# Reshaping a minibinder for a PBP domain-containing protein

A lysine in a surface loop stands out at this site: the starting binder, a 72-residue minibinder, gathers aromatic rings around it. The target is a PBP domain-containing protein from Pseudoalteromonas, possibly just one domain of it.

Target sequence: MKTQLTIILIKLLLLISLRAEASAEQEIVIVVNKNNPIEKVTHRQLIDMYMGKYLAFPNGHMAITLDYRKEHPLRSVFFKALTGRSISQINAYWSRVKFSGKASPPQAYPSTEAIIDKVITTPSAIAYLPASAVTDELKVVYRFVQ

Starting binder: DEELFVDWDEFKAAALEFFGDVLAIYLDDLEEIFRENRGLTVDDLFRELRRNGFFFFGDFFRRFVRRRLRRR

Modelled complex:
């Protein structure tokens, strides 16, 4: 009886640990260059930057939004978390905004490493990436609440 | 060409048709422009949109709005 209860508790603890680790690896954070003076952005400010309404940080300085390639799986996760919309809706929106002649979609990159390299070299860049990819050369300015 | 006036219901319909339902993210903000400004012409509206940070409403959408208003 005591041995069976111990095994069940160990299995439960392992299951909890696996969920916690998986959740941390899937967590998306918003980063800027370490030397960017902005310390945090709001959810609304992030929407405005990534949907093309206002391509600037809260201090008024220009923002360069970075994105993953159209087919990258993080892109769907990010835009669903940010806007509640499917990636198909986001792609259609940007097609129409671009057609209107006034805005360009965020610059697309093939990988998290390419995005990190751009953020490190570009003080005005803002990007999203997995929390597990954050280094000391990046500054986290937003975390999605889970 | 002629001076065309636009109300909120007309603009909302045009914007949703042109941009799709993702625009719903901004509908409350856009409606507030119309609450604070009465009697907007199309030119006045696009000036107010830019003043309120809606830079992505470009000339193709402006012409789309004008065309839609002329059809009514």
């Amino acid at each position: 009886m005591k041995t069976q209860l111990t095994i069940i508790l160990i299995k439960l603890l392992l299951l909890i640990s696996l969920r916690a680790e998986a959740s941390a690896e899937q967590e998306i954070v918003i980063v800027v260059n370490k030397n960017n003076p902005i310390e945090k952005v709001t959810h609304r400010q992030l929407i405005d930057m990534y949907m093309g309404k206002y391509l600037a940080f809260p201090n008024g300085h220009m923002a360069i939004t970075l994105d993953y390639r159209k087919e990258h799986p993080l892109r769907s996760v990010f835009f669903k978390a940010l806007t509640g919309r499917s990636i198909s809706q986001i792609n259609a929106y940007w097609s129409r905004v671009k057609f209107s002649g006034k805005a360009s979609p965020p610059q697309a990159y093939p990988s998290t490493e390419a995005i990190i390299d751009k953020v490190i070299t570009t003080p005005s860049a803002i990007a999203y990436l997995p929390a597990s990819a954050v280094t000391d050369e990046l500054k986290v300015v937003y975390r999605f609440v889970q | 060409d002629e001076e065309l006036f636009v109300d909120w219901d007309e603009f909302k319909a045009a914007a949703l048709e042109f941009f799709g339902d993702v625009l719903a993210i901004y509908l409350d903000d856009l409606e507030e422009i119309f609450r604070e400004n009465r009697g907007l012409t199309v030119d006045d509206l696009f000036r107010e949109l830019r003043r309120n940070g809606f830079f992505f409403f470009g000339d193709f959408f402006r012409r789309f709005v004008r065309r839609r208003l002329r059809r009514r």

All structures and outcomes here are computed predictions, and no binding has been measured. Each design is made from the best so far, called the reference, and compared with it.

## F55Y

Binder F55 sits in a loop and grazes target K53 and K102. What does adding a hydroxyl do?

The design ranks about level, so the reference stays. Tyrosine only brushes K102, and its hydroxyl appears to find no partner.

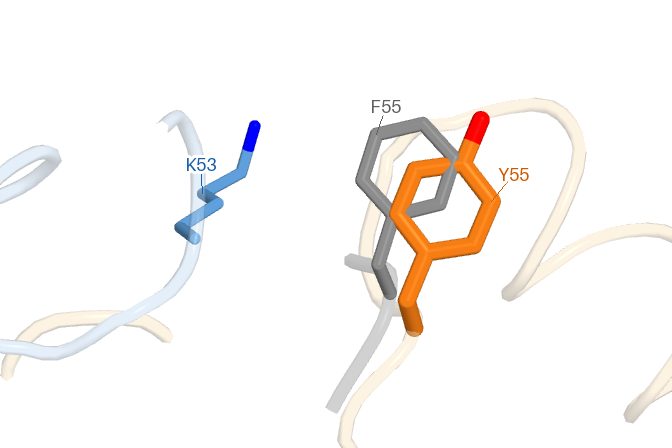
F55Y beside target K53, with the old side chain gray, the new one orange and the target blue. Here and below, any dashes link polar atoms that lie close in one sampled model; a bond that most other predictions lack is treated as absent in the text.

## F56M

Next along the binder loop, F56 rests against target G52, K53 and V97 and has a backbone hydrogen bond with S100. How does a flexible methionine compare?

It ranks higher, and F56M enters the reference. M56 keeps K53 and V97, while binder F55 gains a backbone bond with target G52 and contact with L55. A slimmer side chain may let the loops settle together.

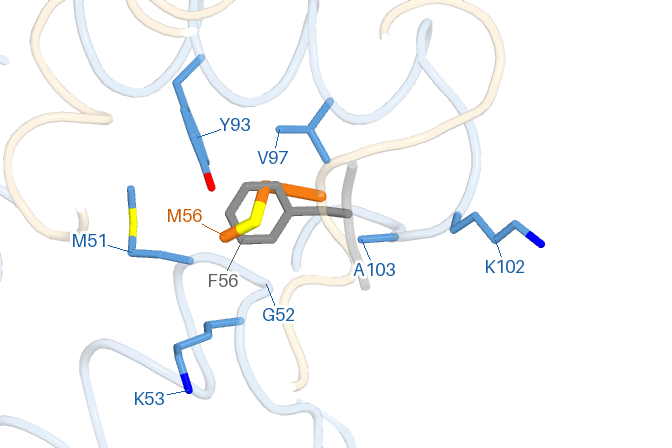
F56M among target M51, G52, K53, Y93, V97, K102 and A103.

## A24W/Y26E

In binder helix 2, A24 skims target R85, while Y26 lies against R44, M51 and K53 and hydrogen-bonds to D48. What if the first grows bulky and the second turns acidic?

The pair is expected to hurt badly and is dropped. The binder cannot be placed reliably. Glutamate may repel target D48, but either replacement could be responsible.

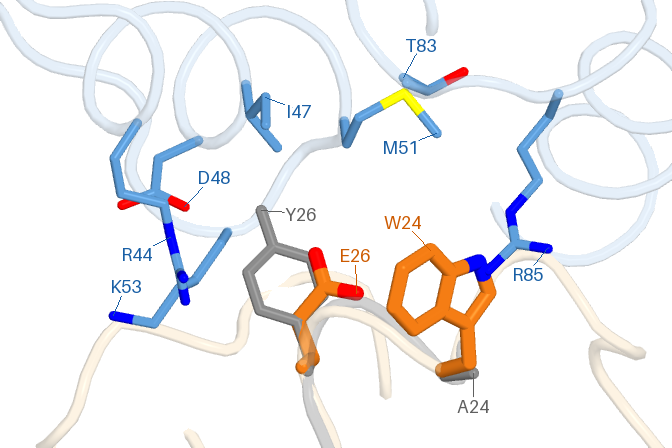
A24W/Y26E laid onto the earlier pose, with target R44, I47, D48, M51, K53, T83 and R85.

## F61V

F61, in binder helix 4, hardly reaches target S100. Will a small valine serve?

This design ranks lower and is set aside. V61 makes no lasting target contact, binder F19 loses target Y93 and R96, and binder F55 loses its bond with G52. The larger side chain may support the binder's own fold.

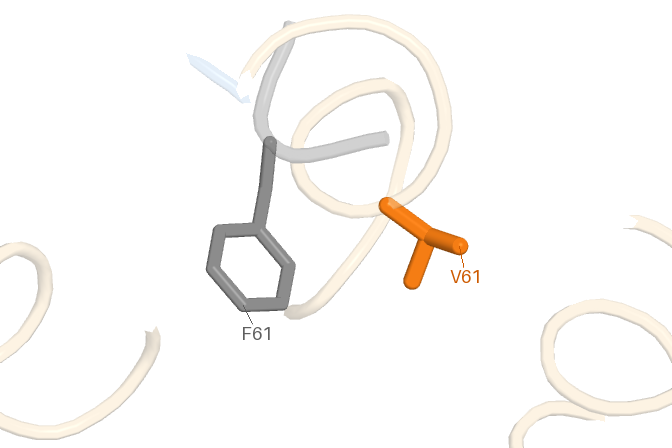
F61V, with the old binder laid onto the new pose and no target residue close enough to draw.

## F19W

From binder helix 1, F19 presses against target Y93, R96 and V97. How does a larger ring fare?

It is predicted to be very harmful, so phenylalanine stays. W19 keeps those partners and adds a backbone bond with R96, but binder F55 and D59 lose their backbone bonds with target G52 and S100, respectively. The bulk probably shifts the rest of the interface.

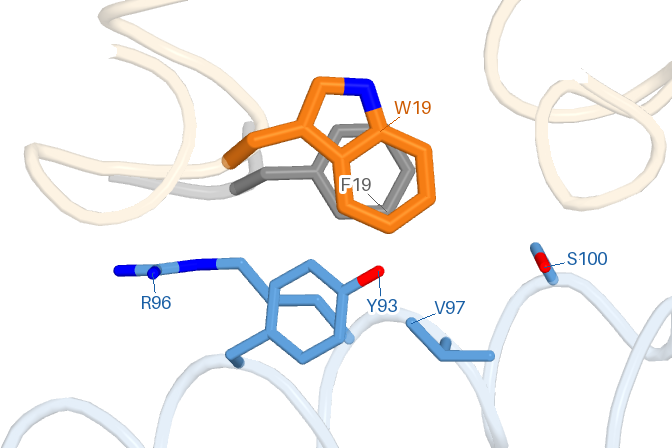
F19W against target Y93, R96, V97 and S100.

## F60N

Binder F60, in helix 4, leans on target F99 and S100. What happens with a small polar amide in its place?

The design ranks far higher and becomes the reference. N60 retains both contacts and hydrogen-bonds to the backbone of F99. Binder F55 and M56 also gain backbone bonds with target K53 and G52, respectively. Asparagine plausibly satisfies an exposed backbone group at the end of the target helix, which a phenyl ring cannot.

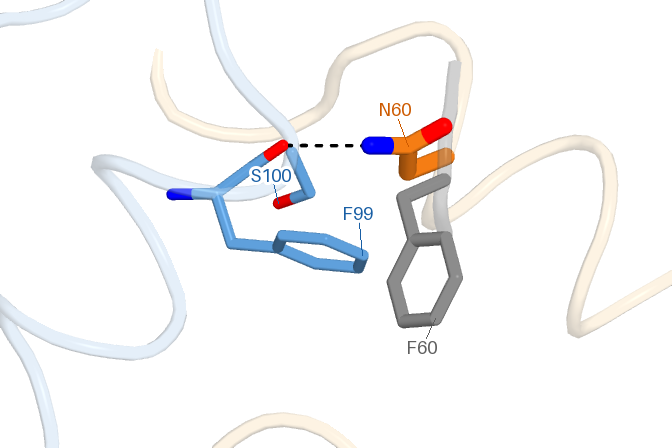
F60N beside target F99 and S100.

## F18Y/Y26E

Binder F18, in helix 1, meets target R96 and S100, while Y26 touches R44 and K53 and bonds to D48. What comes of pairing tyrosine at 18 with glutamate at 26?

The result ranks far lower and is discarded, with no dependable placement on the target. Both designs containing Y26E behave this way, which casts suspicion on an acid beside D48, although neither isolates it.

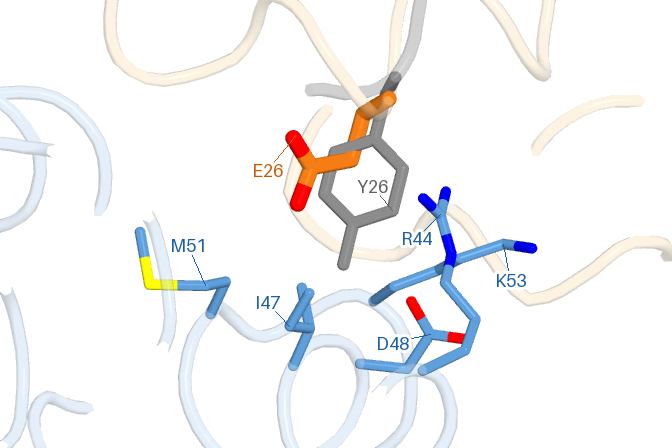
Y26E laid onto the earlier pose, with target R44, I47, D48, M51 and K53.

## Y26W/D29E

Binder Y26 still bonds to target D48, and a helical turn away D29 forms a salt bridge with R44. What if both grow while keeping their character?

Together they are expected to help, and both join the reference. W26 keeps the D48 bond and lies against target M51, K53 and Y93, while E29 bridges R44 and K53. The broad indole, itself a hydrogen-bond donor, and the longer acid may both contribute, but their shares cannot be separated.

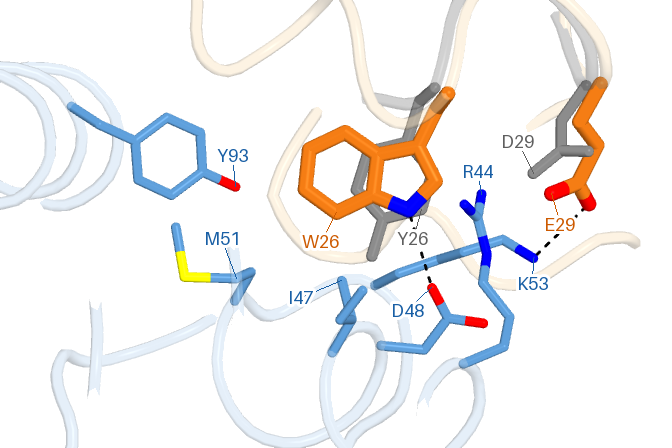
Y26W/D29E among target R44, I47, D48, M51, K53 and Y93.

## A24D

Binder A24 lies just within reach of target R85. Does an opposite charge suit that arginine?

The replacement is predicted to be harmful and is not kept. D24 does form the salt bridge, but binder N52, F54 and F55 lose backbone bonds with target Y54, K53 and G52, respectively. The new pairing may pull the binder away from that loop.

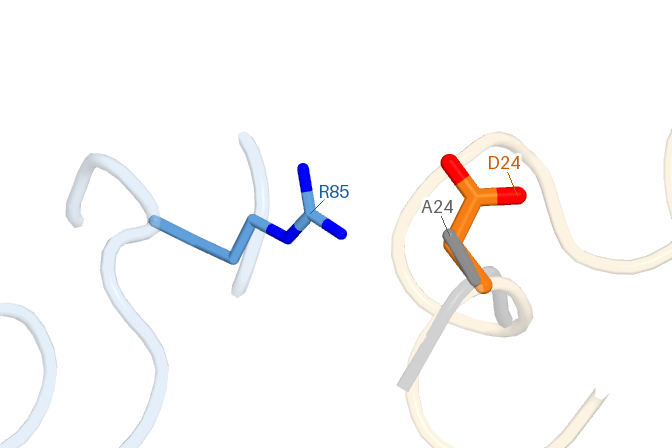
A24D beside target R85.

## E29L

Binder E29 pairs with the positive charges of target R44 and K53. Can a nonpolar leucine stand in?

Leucine ranks far lower, so glutamate remains. L29 scarcely meets either residue, and the same loop bonds disappear as with A24D. The charge probably anchors helix 2.

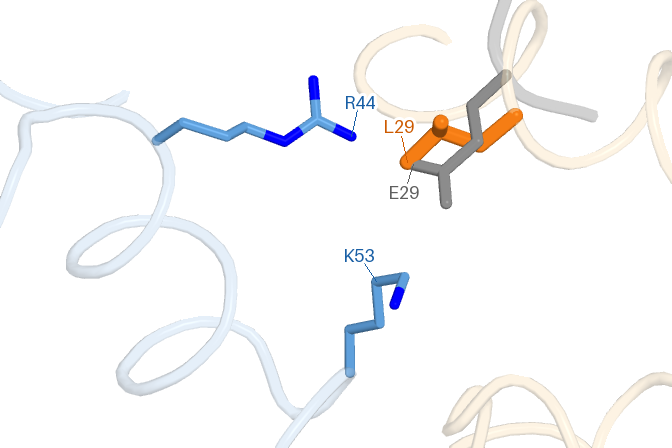
E29L near target R44 and K53.

## F55Y

Binder F55 now touches target L55 and bonds backbone to backbone with G52, K53 and K102. Does tyrosine matter in this setting?

It is predicted to be harmless but brings no gain, and the reference holds. Y55 keeps the G52 and K53 bonds and rests against L55 and K102, suggesting that the main chain does most of the work.

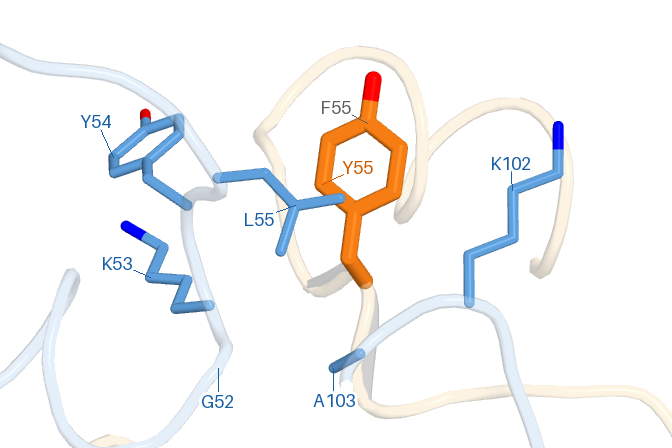
F55Y with target G52, K53, Y54, L55, K102 and A103.

## W26Y/F57Q

Binder W26 bonds to target D48 and contacts M51, K53 and Y93, while loop residue F57 grazes S100. What follows from restoring tyrosine and making 57 polar?

This combination is expected to hurt greatly and is dropped. No trustworthy pose emerges to explain it. Earlier references accommodate Y26, so F57 may be supporting the binder's loop, but that is not tested alone.

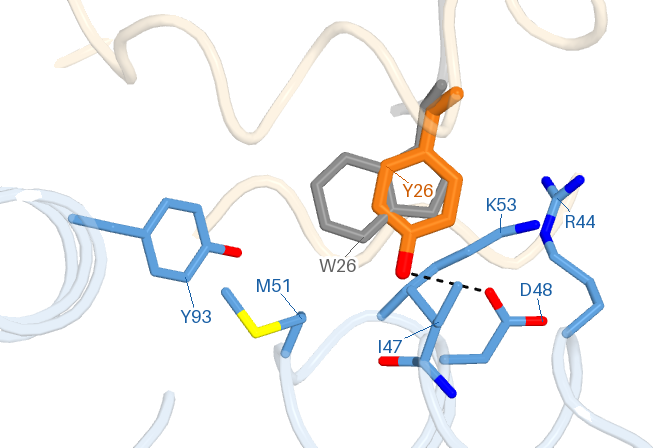
W26Y with target R44, I47, D48, M51, K53 and Y93.

## F55M

Binder F55 touches target L55 while its backbone bonds with G52, K53 and K102. Does it need a ring?

Methionine ranks about the same, leaving the reference unchanged. M55 still contacts L55 and forms backbone bonds with K53, K102 and A103. Several large side chains seem able to support this arrangement.

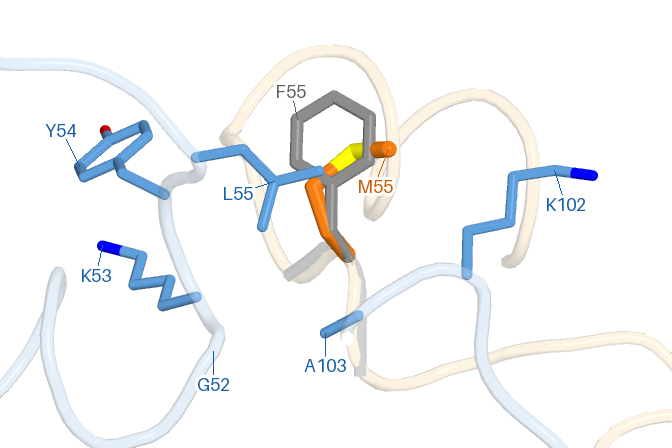
F55M with target G52, K53, Y54, L55, K102 and A103.

## F61L

Binder F61 has only a glancing contact with target S100. How does leucine do here?

Little change is expected, and F61 stays. Like valine, leucine has no persistent target contact. Being larger and better suited to a helix, it may preserve the fold better.

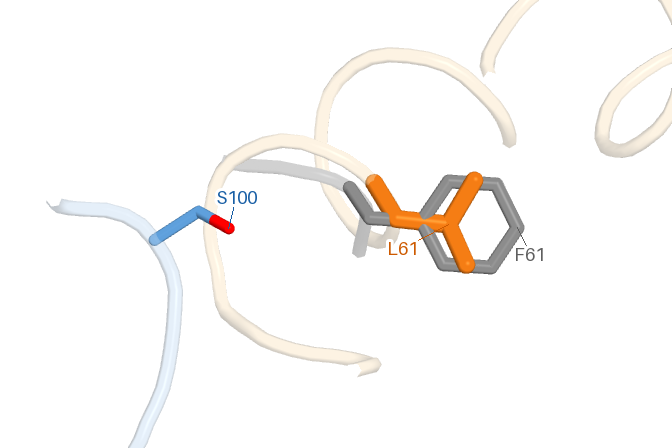
F61L near target S100.

## D1E

D1, at the binder's tip, has no regular partner on the target. Does lengthening it matter?

The ranking hardly moves, and D1 is retained. E1 also finds no partner, as seems reasonable for the same charge outside the interface.

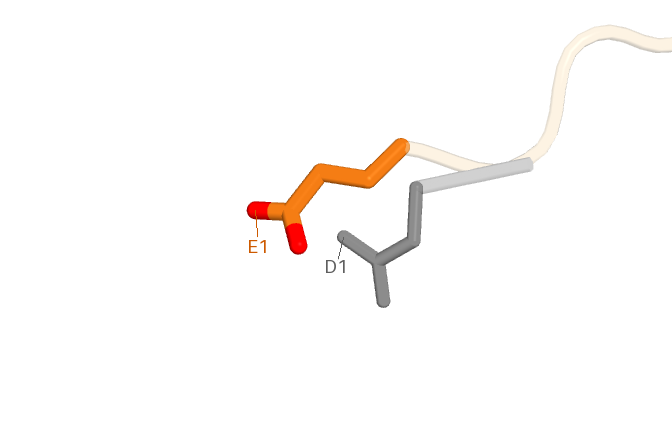
D1E, with no target residue close enough to draw.

## A24S/G53A

Binder A24 brushes target R85, and the binder's loop residue G53 lightly meets target K53 and Y54. What do these small enlargements bring?

The pair is predicted to be neutral and is not carried forward. S24 still only brushes R85. A53 gains a backbone bond with K53 and contact with Y54, perhaps offset by lost bonds at binder N52 and F54 and the lost bridge from binder E29 to K53.

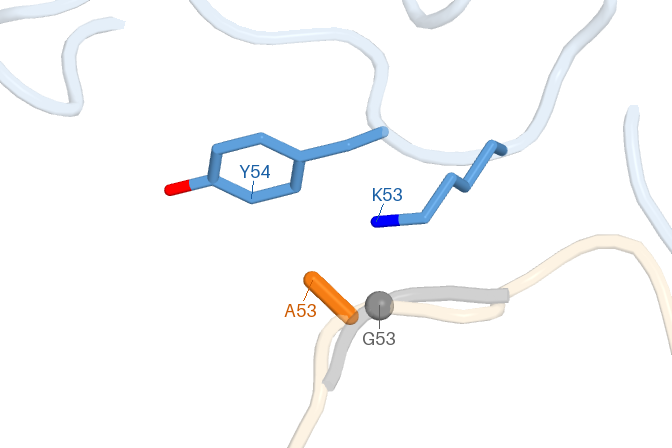
G53A beside target K53 and Y54.

## What this target wants

The best design carries Y26W/D29E/F56M/F60N. It ranks far above the start, and its interface is predicted with confidence.

Final binder: DEELFVDWDEFKAAALEFFGDVLAIWLDELEEIFRENRGLTVDDLFRELRRNGFFMFGDNFRRFVRRRLRRR

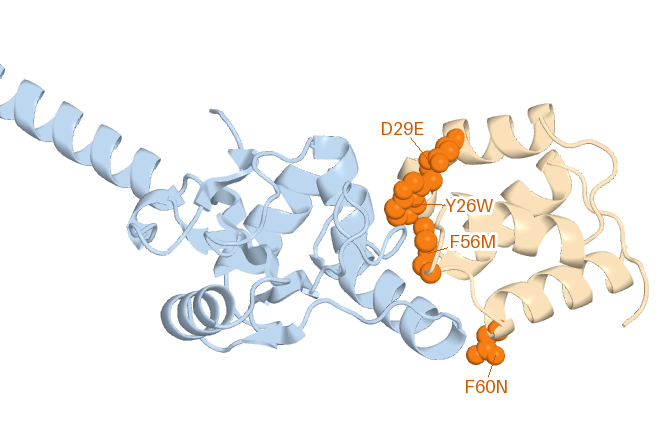
The final complex, with the target pale blue, the binder pale orange and the side chains changed from the start as orange spheres.

The predictions favor a binder loop, positions 54 to 56, that pairs its backbone with target G52 and K53. Methionine suits 56, while 55 accepts phenylalanine, tyrosine or methionine. In helix 2, they favor an aromatic hydrogen-bond donor at 26, facing target D48, together with an acid at 29 for R44 and K53. Binder F18, F19 and V22 supply nonpolar contact along the target helix bearing Y93, R96 and V97, and a small amide at 60 meets the backbone of target F99.

They disfavor tryptophan at binder position 19, aspartate at 24, leucine at 29 and valine at 61. Glutamate at 26 and glutamine at 57 are suspect, though seen only in pairs. A new contact is not expected to pay when it comes with the loss of backbone bonds to the target's lysine loop.